The target was the endoribonuclease MazF1 from Rugosimonospora.

Target sequence: MVTGAARRGDAGGGPRSAEVRPISGRRSPHPRRGQVYWLDVPGVGRRPWLIVSADEINRTAELDHVVAVRVSTADRRRHLPTVVALGPGEPLSGSVLAGTVMQVRRDRFVELAGTLSPDVMSSVDIALRETLGLR

Starting minibinder sequence: GLSEEELKAHLKYLLEVDIVLDAAEEFVNKKQGKKVAFKEVSQEEMKKLAKENIKKVFKGKNPSDEQLDIMTEKYFEVQIKPYYN

In silico complex, binder last:
């Protein structure tokens, strides 16, 4: 939460300068493709989702949802053409489950977990084509 | 209890997202202090852990015990049993 504006002076007697909030009164308000966000899932806990919708969609505030896929810690699905393993250089360990394409409301995102590398996102693009039956 | 339509919708969600089994594996890894291969945990133990997670996921929806068993059995057949062939 960011509250801008000057603050009251201290008991020091002289005029006090207002506390200046950081210049960004706005965080970047939209998710971007390649970012992984934490969402709280009732009964399960906080789990990460990767944003895969085009940034034109992501920045369109009139749209309540973006498109995301799950990131999983499990190894059991690594053989699937729709699953992309995350290497040690990524902000999270686990795998991207590109088959779990879902609409997710923007207001569900709690916190940015990180941004996946361009190399991983190229592999995700391939996995999404497999998921959707595209060539 | 859930309505029939609610049960179907919740079961569909459970099967498609498959987050319950990931939570069960995470629990085992934490308890063991290391990453445990999925198949090193018996299918019976995975089913038990999945049931506990299914209960947690739907606690606020108040499914009956029979409805929880229906969801657990279907989840087991679709998402657990195939890894133990």
């Amino acid at each position: 939460m960011v509250t801008g504006a000057a603050r009251r002076g201290d008991a020091g007697g002289g005029p006090r300068s207002a506390e200046v909030r950081p210049i960004s009164g706005r965080r970047s308000p939209h998710p971007r493709r390649g970012q992984v966000y934490w969402l709280d899932v009732p009964g399960v806990g906080r789990r990460p989702w990767l944003i895969v919708s085009a940034d034109e969609i992501n920045r369109t505030a009139e749209l309540d949802h973006v498109v995301a896929v799950r990131v999983s810690t499990a190894d059991r699905r690594r053989h699937l053409p729709t699953v992309v393993a995350l290497g040690p250089g990524e902000p999270l360990s686990g795998s991207v489950l590109a088959g779990t394409v879902m609409q997710v409301r923007r207001d569900r995102f709690v916190e940015l977990a990180g941004t996946l590398s361009p190399d991983v996102m190229s592999s995700v693009d391939i996995a999404l084509r497999e998921t959707l039956g595209l060539r | 209890g859930l309505s029939e339509e609610e049960l179907k919708a919740h079961l569909k969600y459970l099967l498609e997202v498959d987050i319950v089994l990931d939570a069960a594996e995470e629990f085992v890894n934490k308890k063991q202090g290391k990453k445990v291969a999925f198949k090193e945990v018996s299918q019976e133990e995975m089913k038990k852990l999945a049931k506990e997670n299914i209960k947690k996921v739907f606690k606020g929806k108040n499914p009956s015990d029979e409805q929880l068993d229906i969801m657990t059995e279907k989840y087991f057949e679709v998402q657990i049993k195939p890894y133990y062939n």

All structures and outcomes here were predicted by computation, and none was tested by experiment.

Trial 1 changed the binder's loop residue Val17 to Gln and, in helix 2, Glu25 to His and Glu26 to Asn. The starting design, as the first incumbent (the best design so far), had no reliable placement on the target, so the old residues had no assignable contacts. The variant ranked worse. It had lost two negative charges, but its placement was also uncertain, leaving no structural explanation.

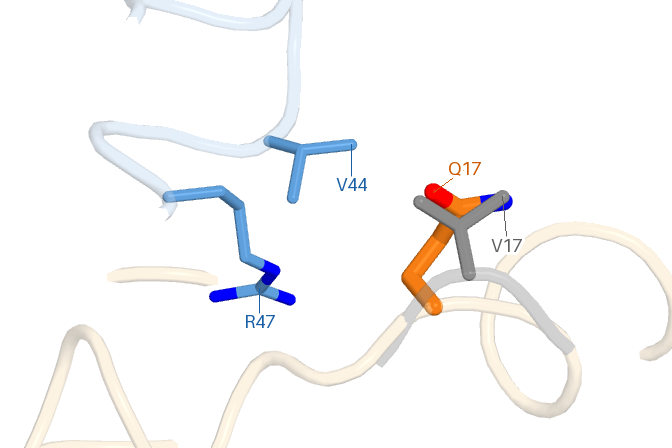
Val17 to Gln near target Val44 and Arg47, with the old binder overlaid on the new pose, the old side chain gray, the new one orange and target residues blue. Dashes in these pictures mark polar contacts in a single prediction; only those that persist from model to model count as bonds in the text.

Trial 2 made the binder edits Ile19 to Glu in helix 2 and Ala50 to Ile in helix 3, where neither old residue had a known partner. This pair also ranked worse. No dependable pose emerged, and the effects of added charge and added bulk could not be separated.

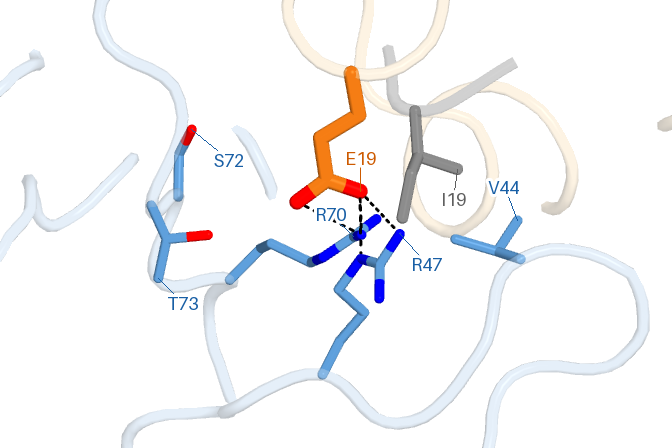
Ile19 to Glu near target Val44, Arg47, Arg70, Ser72 and Thr73, with the old binder overlaid on the new pose.

In trial 3, Ile19 to Glu came with Leu21 to Val, replacing two hydrophobic residues of unknown role in binder helix 2. The result ranked below the incumbent. Its position on the target remained unresolved, so contacts offered no reason.

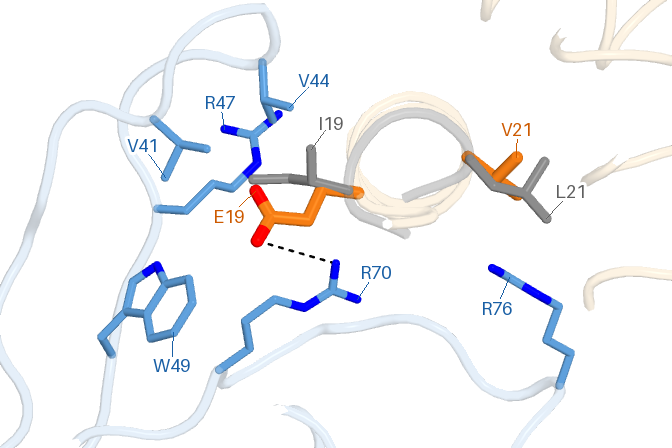
Ile19 to Glu and Leu21 to Val, with target Val41, Val44, Arg47, Trp49, Arg70 and Arg76.

Trial 4 shortened a binder acid, Glu25 to Asp, and made a loop residue aromatic, Lys35 to Tyr. What the originals touched was undetermined. The ranking worsened, and neither new side chain could be located against the target with confidence.

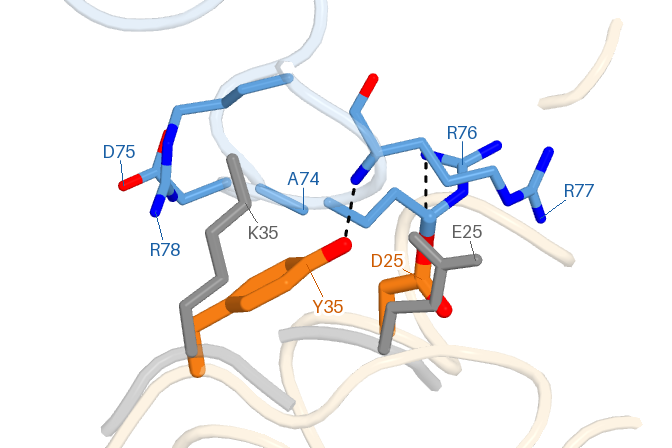
Lys35 to Tyr and Glu25 to Asp near target Ala74, Asp75, Arg76, Arg77 and Arg78, with the old binder overlaid on the new pose.

Trial 5 combined Val17 to Arg, Asp18 to Phe and Lys35 to Met, again at binder positions without established contacts. It ranked worse than the incumbent. Helix 2 had traded an acid for an aromatic ring, but without a trustworthy complex no single edit could be blamed.

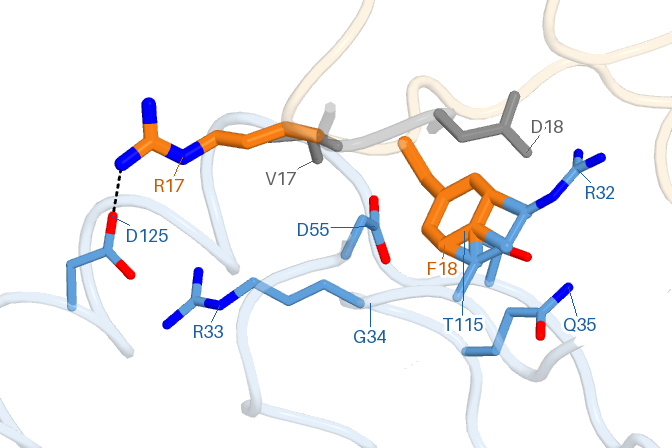
Asp18 to Phe and Val17 to Arg near target Arg32, Arg33, Gln35, Asp55 and Asp125, with the old binder overlaid on the new pose.

Trial 6 repeated Ile19 to Glu and Leu21 to Val and added Gln43 to Glu in binder helix 3, another site with no known partner. Once more the design ranked worse. The extra acid did not rescue the pair from trial 3 or settle the pose.

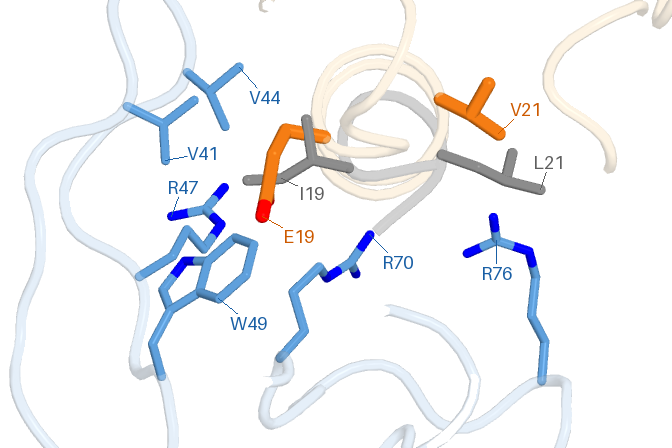
Ile19 to Glu and Leu21 to Val beside target Val41, Val44, Arg47, Trp49, Arg70 and Arg76.

The binder edits of trial 7 were Val17 to Ala and Asp22 to Tyr, with the old contacts still undefined. A worse ranking left the starting design as the incumbent. The modelled complex was too uncertain to show what the smaller loop residue or the new ring did.

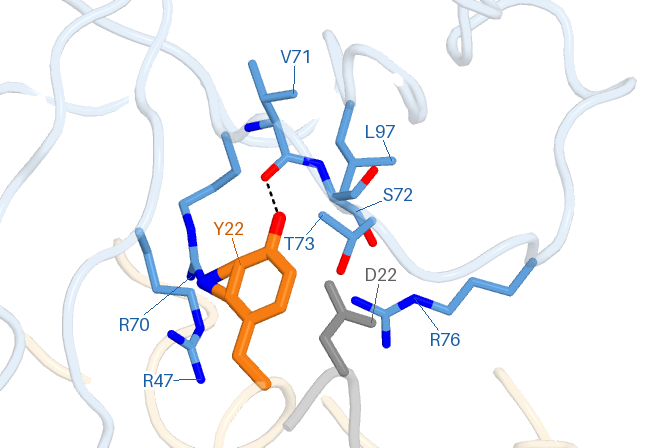
Asp22 to Tyr, with target Arg47, Arg70, Val71, Ser72, Thr73, Arg76 and Leu97.

Trial 8 changed Gln32 to Lys in binder helix 2 and Asn53 to Phe in helix 3, neither of which had assignable contacts. The variant ranked better and became the incumbent. The binder now had a credible pose, with helix 2 lying against the target, yet neither new residue touched the target consistently. One or both may have acted indirectly, perhaps by steadying the binder's helices, but the contacts did not explain the gain.

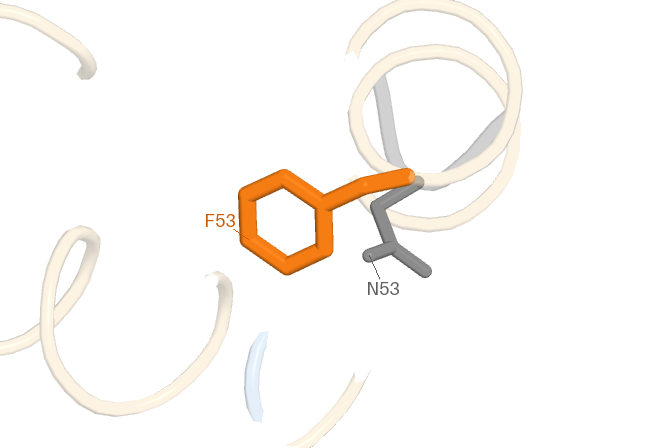
Asn53 to Phe, with the old binder overlaid on the new pose and no target residue near enough to draw.

Trial 9 introduced Ala23 to Arg and Glu26 to Asp in binder helix 2. Ala23 had rested against target Val44, while Glu26 had formed a salt bridge with target Arg47 and a hydrogen bond to target Thr73. The design ranked far worse, and its pose became unreliable. A long, charged arginine probably fitted poorly where a methyl group had met a valine. Aspartate kept the charge of glutamate but, being one carbon shorter, may have fallen short of its partners.

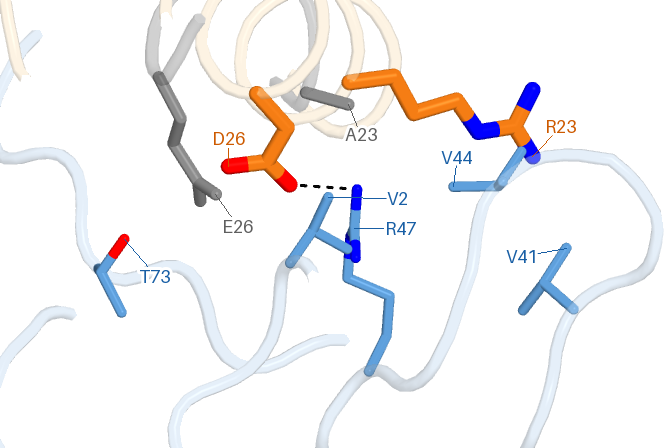
Glu26 to Asp and Ala23 to Arg, with target Val2, Val41, Val44, Arg47 and Thr73.

Trial 10 made the binder edits Asp18 to Ala, Leu21 to Phe and Glu25 to Phe. Asp18 had formed salt bridges with target Arg70 and Arg77, and Leu21 had leaned on target Arg76. Glu25 had paired with that same arginine and touched target Ala74. This combination ranked far worse than the incumbent. No clear docking survived, plausibly because nonpolar side chains could not replace the acids that had complemented a cluster of positive charges.

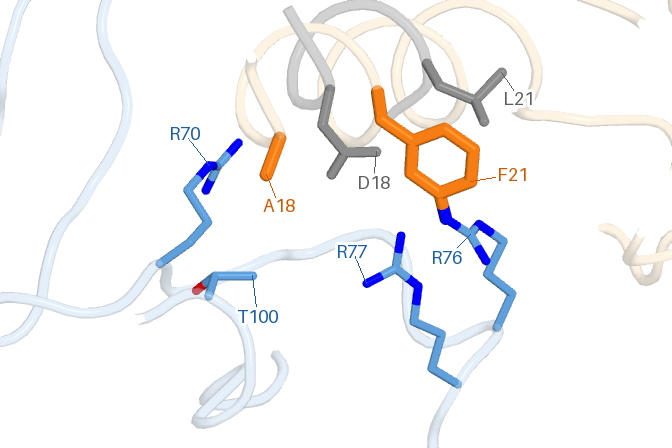
Asp18 to Ala and Leu21 to Phe, with target Arg70, Arg76, Arg77 and Thr100.

In trial 11, the binder received Asp22 to Pro, Ala23 to Leu and Lys35 to Arg. Asp22 had made salt bridges to target Arg70 and Arg76 and a hydrogen bond to target Ser72. Ala23 had met target Val44, and Lys35 had paired with target Asp75. The ranking was much worse, and the binder could no longer be placed reliably. Proline was a likely culprit, since it removed the charge and lacked the backbone hydrogen that helps hold a helix together. Crowding by leucine or the altered loop side chain may also have contributed.

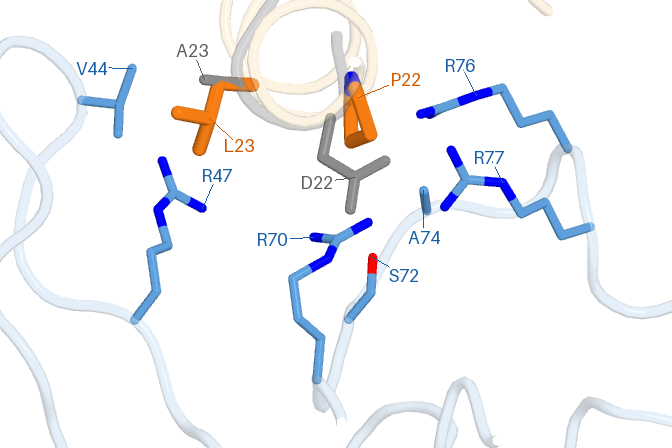
Asp22 to Pro and Ala23 to Leu, superimposed on the earlier pose near target Val44, Arg47, Arg70, Ser72 and Arg76.

Trial 12 changed Asp22 to Tyr and Ala23 to Tyr. The binder's aspartate had engaged target Arg70, Ser72 and Arg76, and its alanine target Val44. This variant, too, ranked far worse. It lacked a dependable pose, suggesting that two large rings could not fit where short side chains had let the helix approach, or that the lost charge was needed.

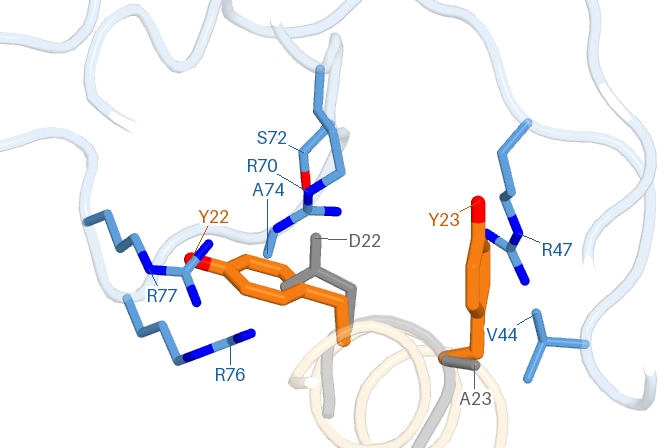
Asp22 to Tyr and Ala23 to Tyr, superimposed on the earlier pose near target Val44, Arg47, Arg70, Ser72 and Arg76.

Trial 13 paired Ala9 to Lys in binder helix 1 with Ile19 to Glu. Ala9 had made no lasting target contact, whereas Ile19 had nestled against target Val41, Arg47 and Arg70. The design ranked far better, and both edits passed into the new incumbent. Binder Glu19 kept the packing of the isoleucine and added a hydrogen bond to target Trp49, while binder Asp18 gained packing against target Arg70. The new Lys9 found no regular partner on the target.

Glutamate may have suited this site because its carbon stem could pack while its tip accepted a hydrogen bond, though an indirect contribution from Lys9 could not be excluded. The same edit had been in worse-ranking designs in trials 2, 3 and 6. Its value therefore seemed to depend on the accompanying edits, or on a binder that already had a settled pose.

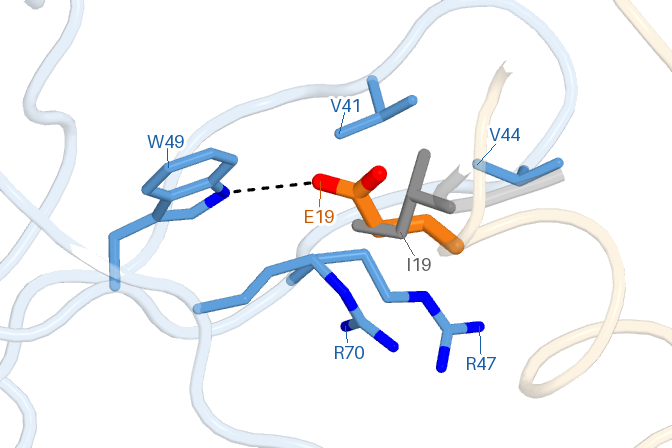
Ile19 to Glu among target Val41, Val44, Arg47, Trp49 and Arg70.

Trial 14 changed Glu19 to Val and Ala24 to Phe in binder helix 2, and Met71 to Leu in helix 4. Only Glu19 had touched the target steadily, lying against its Val41, Arg47 and Arg70 and hydrogen bonding to its Trp49. The variant ranked better, so all three edits were carried forward.

Binder Val19 gave up the hydrogen bond but packed against target Trp49 as well as Val41, Arg47 and Arg70. Elsewhere, binder Asp22 gained contact with target Ala74, and binder Glu25 gained hydrogen bonds to the backbone of target Asp75 and Arg76. Position 19 evidently did not require a charge, and a compact hydrophobic group may have seated the helix more closely. Binder Phe24 and Leu71 made no persistent target contacts but could have adjusted the fold, so valine could not take the credit alone.

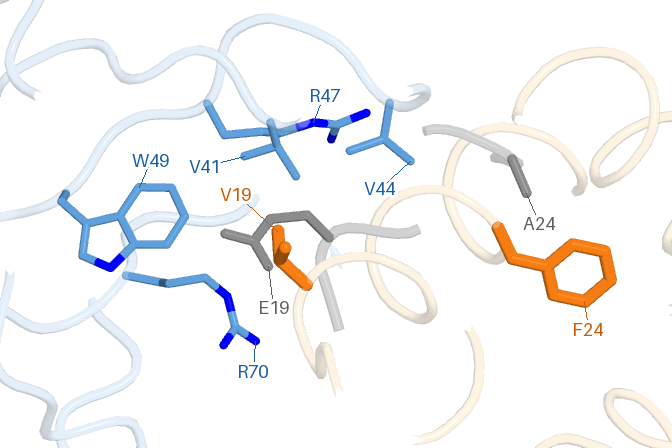
Glu19 to Val and Ala24 to Phe, with target Val41, Val44, Arg47, Trp49 and Arg70.

Trial 15 made the binder edits Asp18 to Tyr, Glu25 to Gln and Lys35 to Leu. Asp18 had paired with target Arg70 and Arg77, and Glu25 had held the target loop from Ala74 to Arg76 through packing, backbone hydrogen bonds and a salt bridge. Lys35 had paired with target Asp75 and bonded to the backbone of target Thr73. The outcome was a far worse ranking, with no secure placement. Each edit neutralized a salt-bridging residue, so lost charge complementarity was the likely cause.

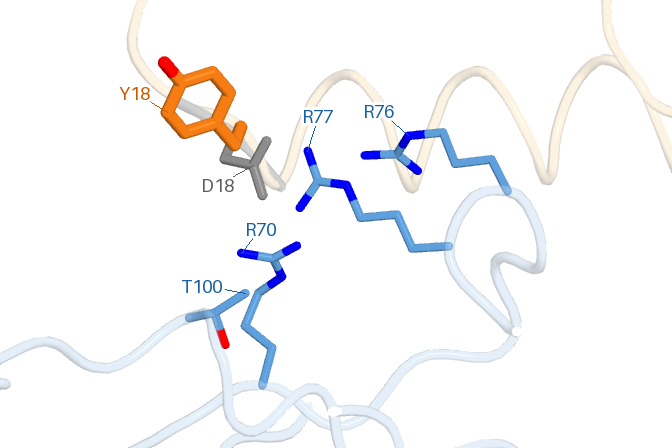
Asp18 to Tyr, superimposed on the earlier pose near target Arg70, Arg76, Arg77 and Thr100.

Trial 16 combined Leu21 to Pro, Glu25 to Ala and Val57 to Ala. Binder Leu21 and Glu25 had both lain against target Arg76, with Glu25 also bonding to the loop backbone, and Val57 in binder helix 3 had touched target Gly43. The design ranked far below the incumbent and lost its defined pose. Proline may have distorted helix 2, while the alanines were probably too short to preserve the old contacts.

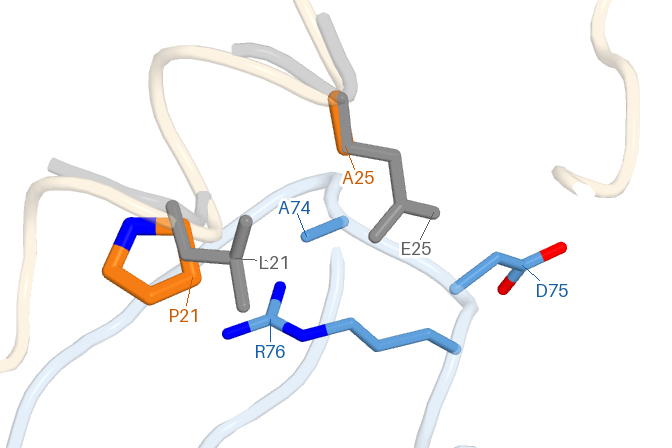
Glu25 to Ala and Leu21 to Pro, superimposed on the earlier pose near target Ala74, Asp75 and Arg76.

Trial 17 changed the binder's Asp18 to Phe and Glu26 to Arg. The aspartate had engaged target Arg70 and Arg77, and the glutamate target Arg47 and Thr73. Together the edits ranked far worse, and no new contacts could be trusted. Phenylalanine could not form salt bridges, and the new arginine probably put a positive charge opposite target Arg47.

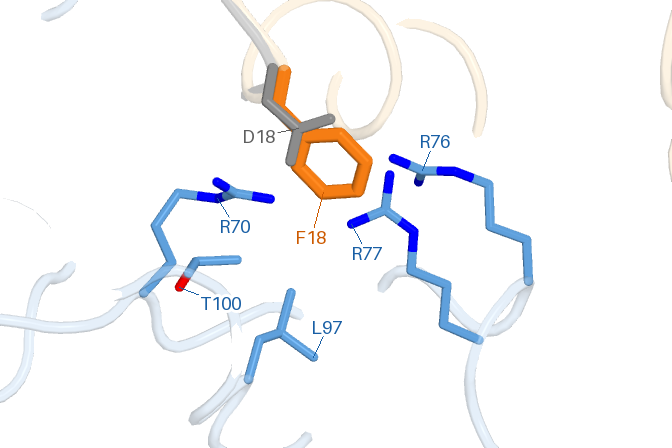
Asp18 to Phe, superimposed on the earlier pose near target Arg70, Arg76, Arg77, Leu97 and Thr100.

The best design overall came from trial 14. It ranked far better than the start and had a confidently predicted interface. Its net edits were Ala9 to Lys, Ile19 to Val, Ala24 to Phe, Gln32 to Lys, Asn53 to Phe and Met71 to Leu, of which only the one at position 19 lay in steady contact with the target.

Final sequence: GLSEEELKKHLKYLLEVDVVLDAFEEFVNKKKGKKVAFKEVSQEEMKKLAKEFIKKVFKGKNPSDEQLDILTEKYFEVQIKPYYN

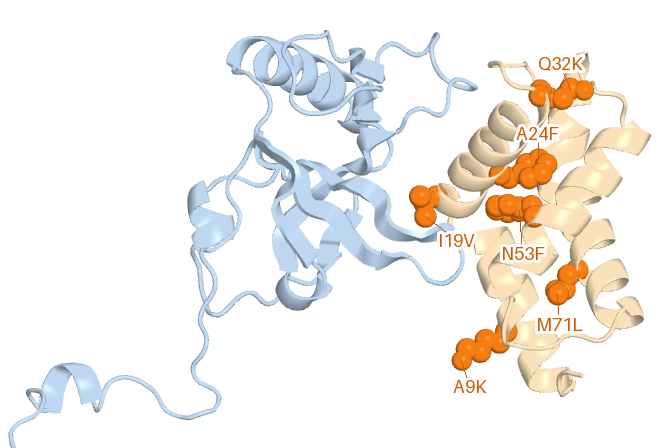
The whole final complex, with the target pale blue, the binder pale orange and side chains that differ from the start as orange spheres.

For this arginine-rich site, the predictions favored a binder helix with an acidic face. Binder Asp18 paired with target Arg70 and Arg77, Asp22 with target Arg70 and Arg76, Glu25 with target Arg76, and Glu26 with target Arg47. Binder Lys35 supplied the opposite charge for target Asp75.

Beside the acids, the predictions favored modest hydrophobic side chains: binder Val19 against the patch around target Val41 and Trp49, Val20 and Ala23 against target Val44, and Leu21 along target Arg76. Position 19 also accommodated isoleucine or glutamate once a pose was established. Further contacts came from binder Tyr13 on target Pro42, Val57 on target Gly43 and Tyr83 on target Arg76, although the tyrosines were never varied.

The predictions disfavored designs that removed, shortened or reversed the acids at binder positions 18, 22, 25 and 26, enlarged Ala23, replaced Leu21 or Lys35, or put proline in helix 2. Because every trial combined edits, the support was stronger for this overall pattern than for any single substitution.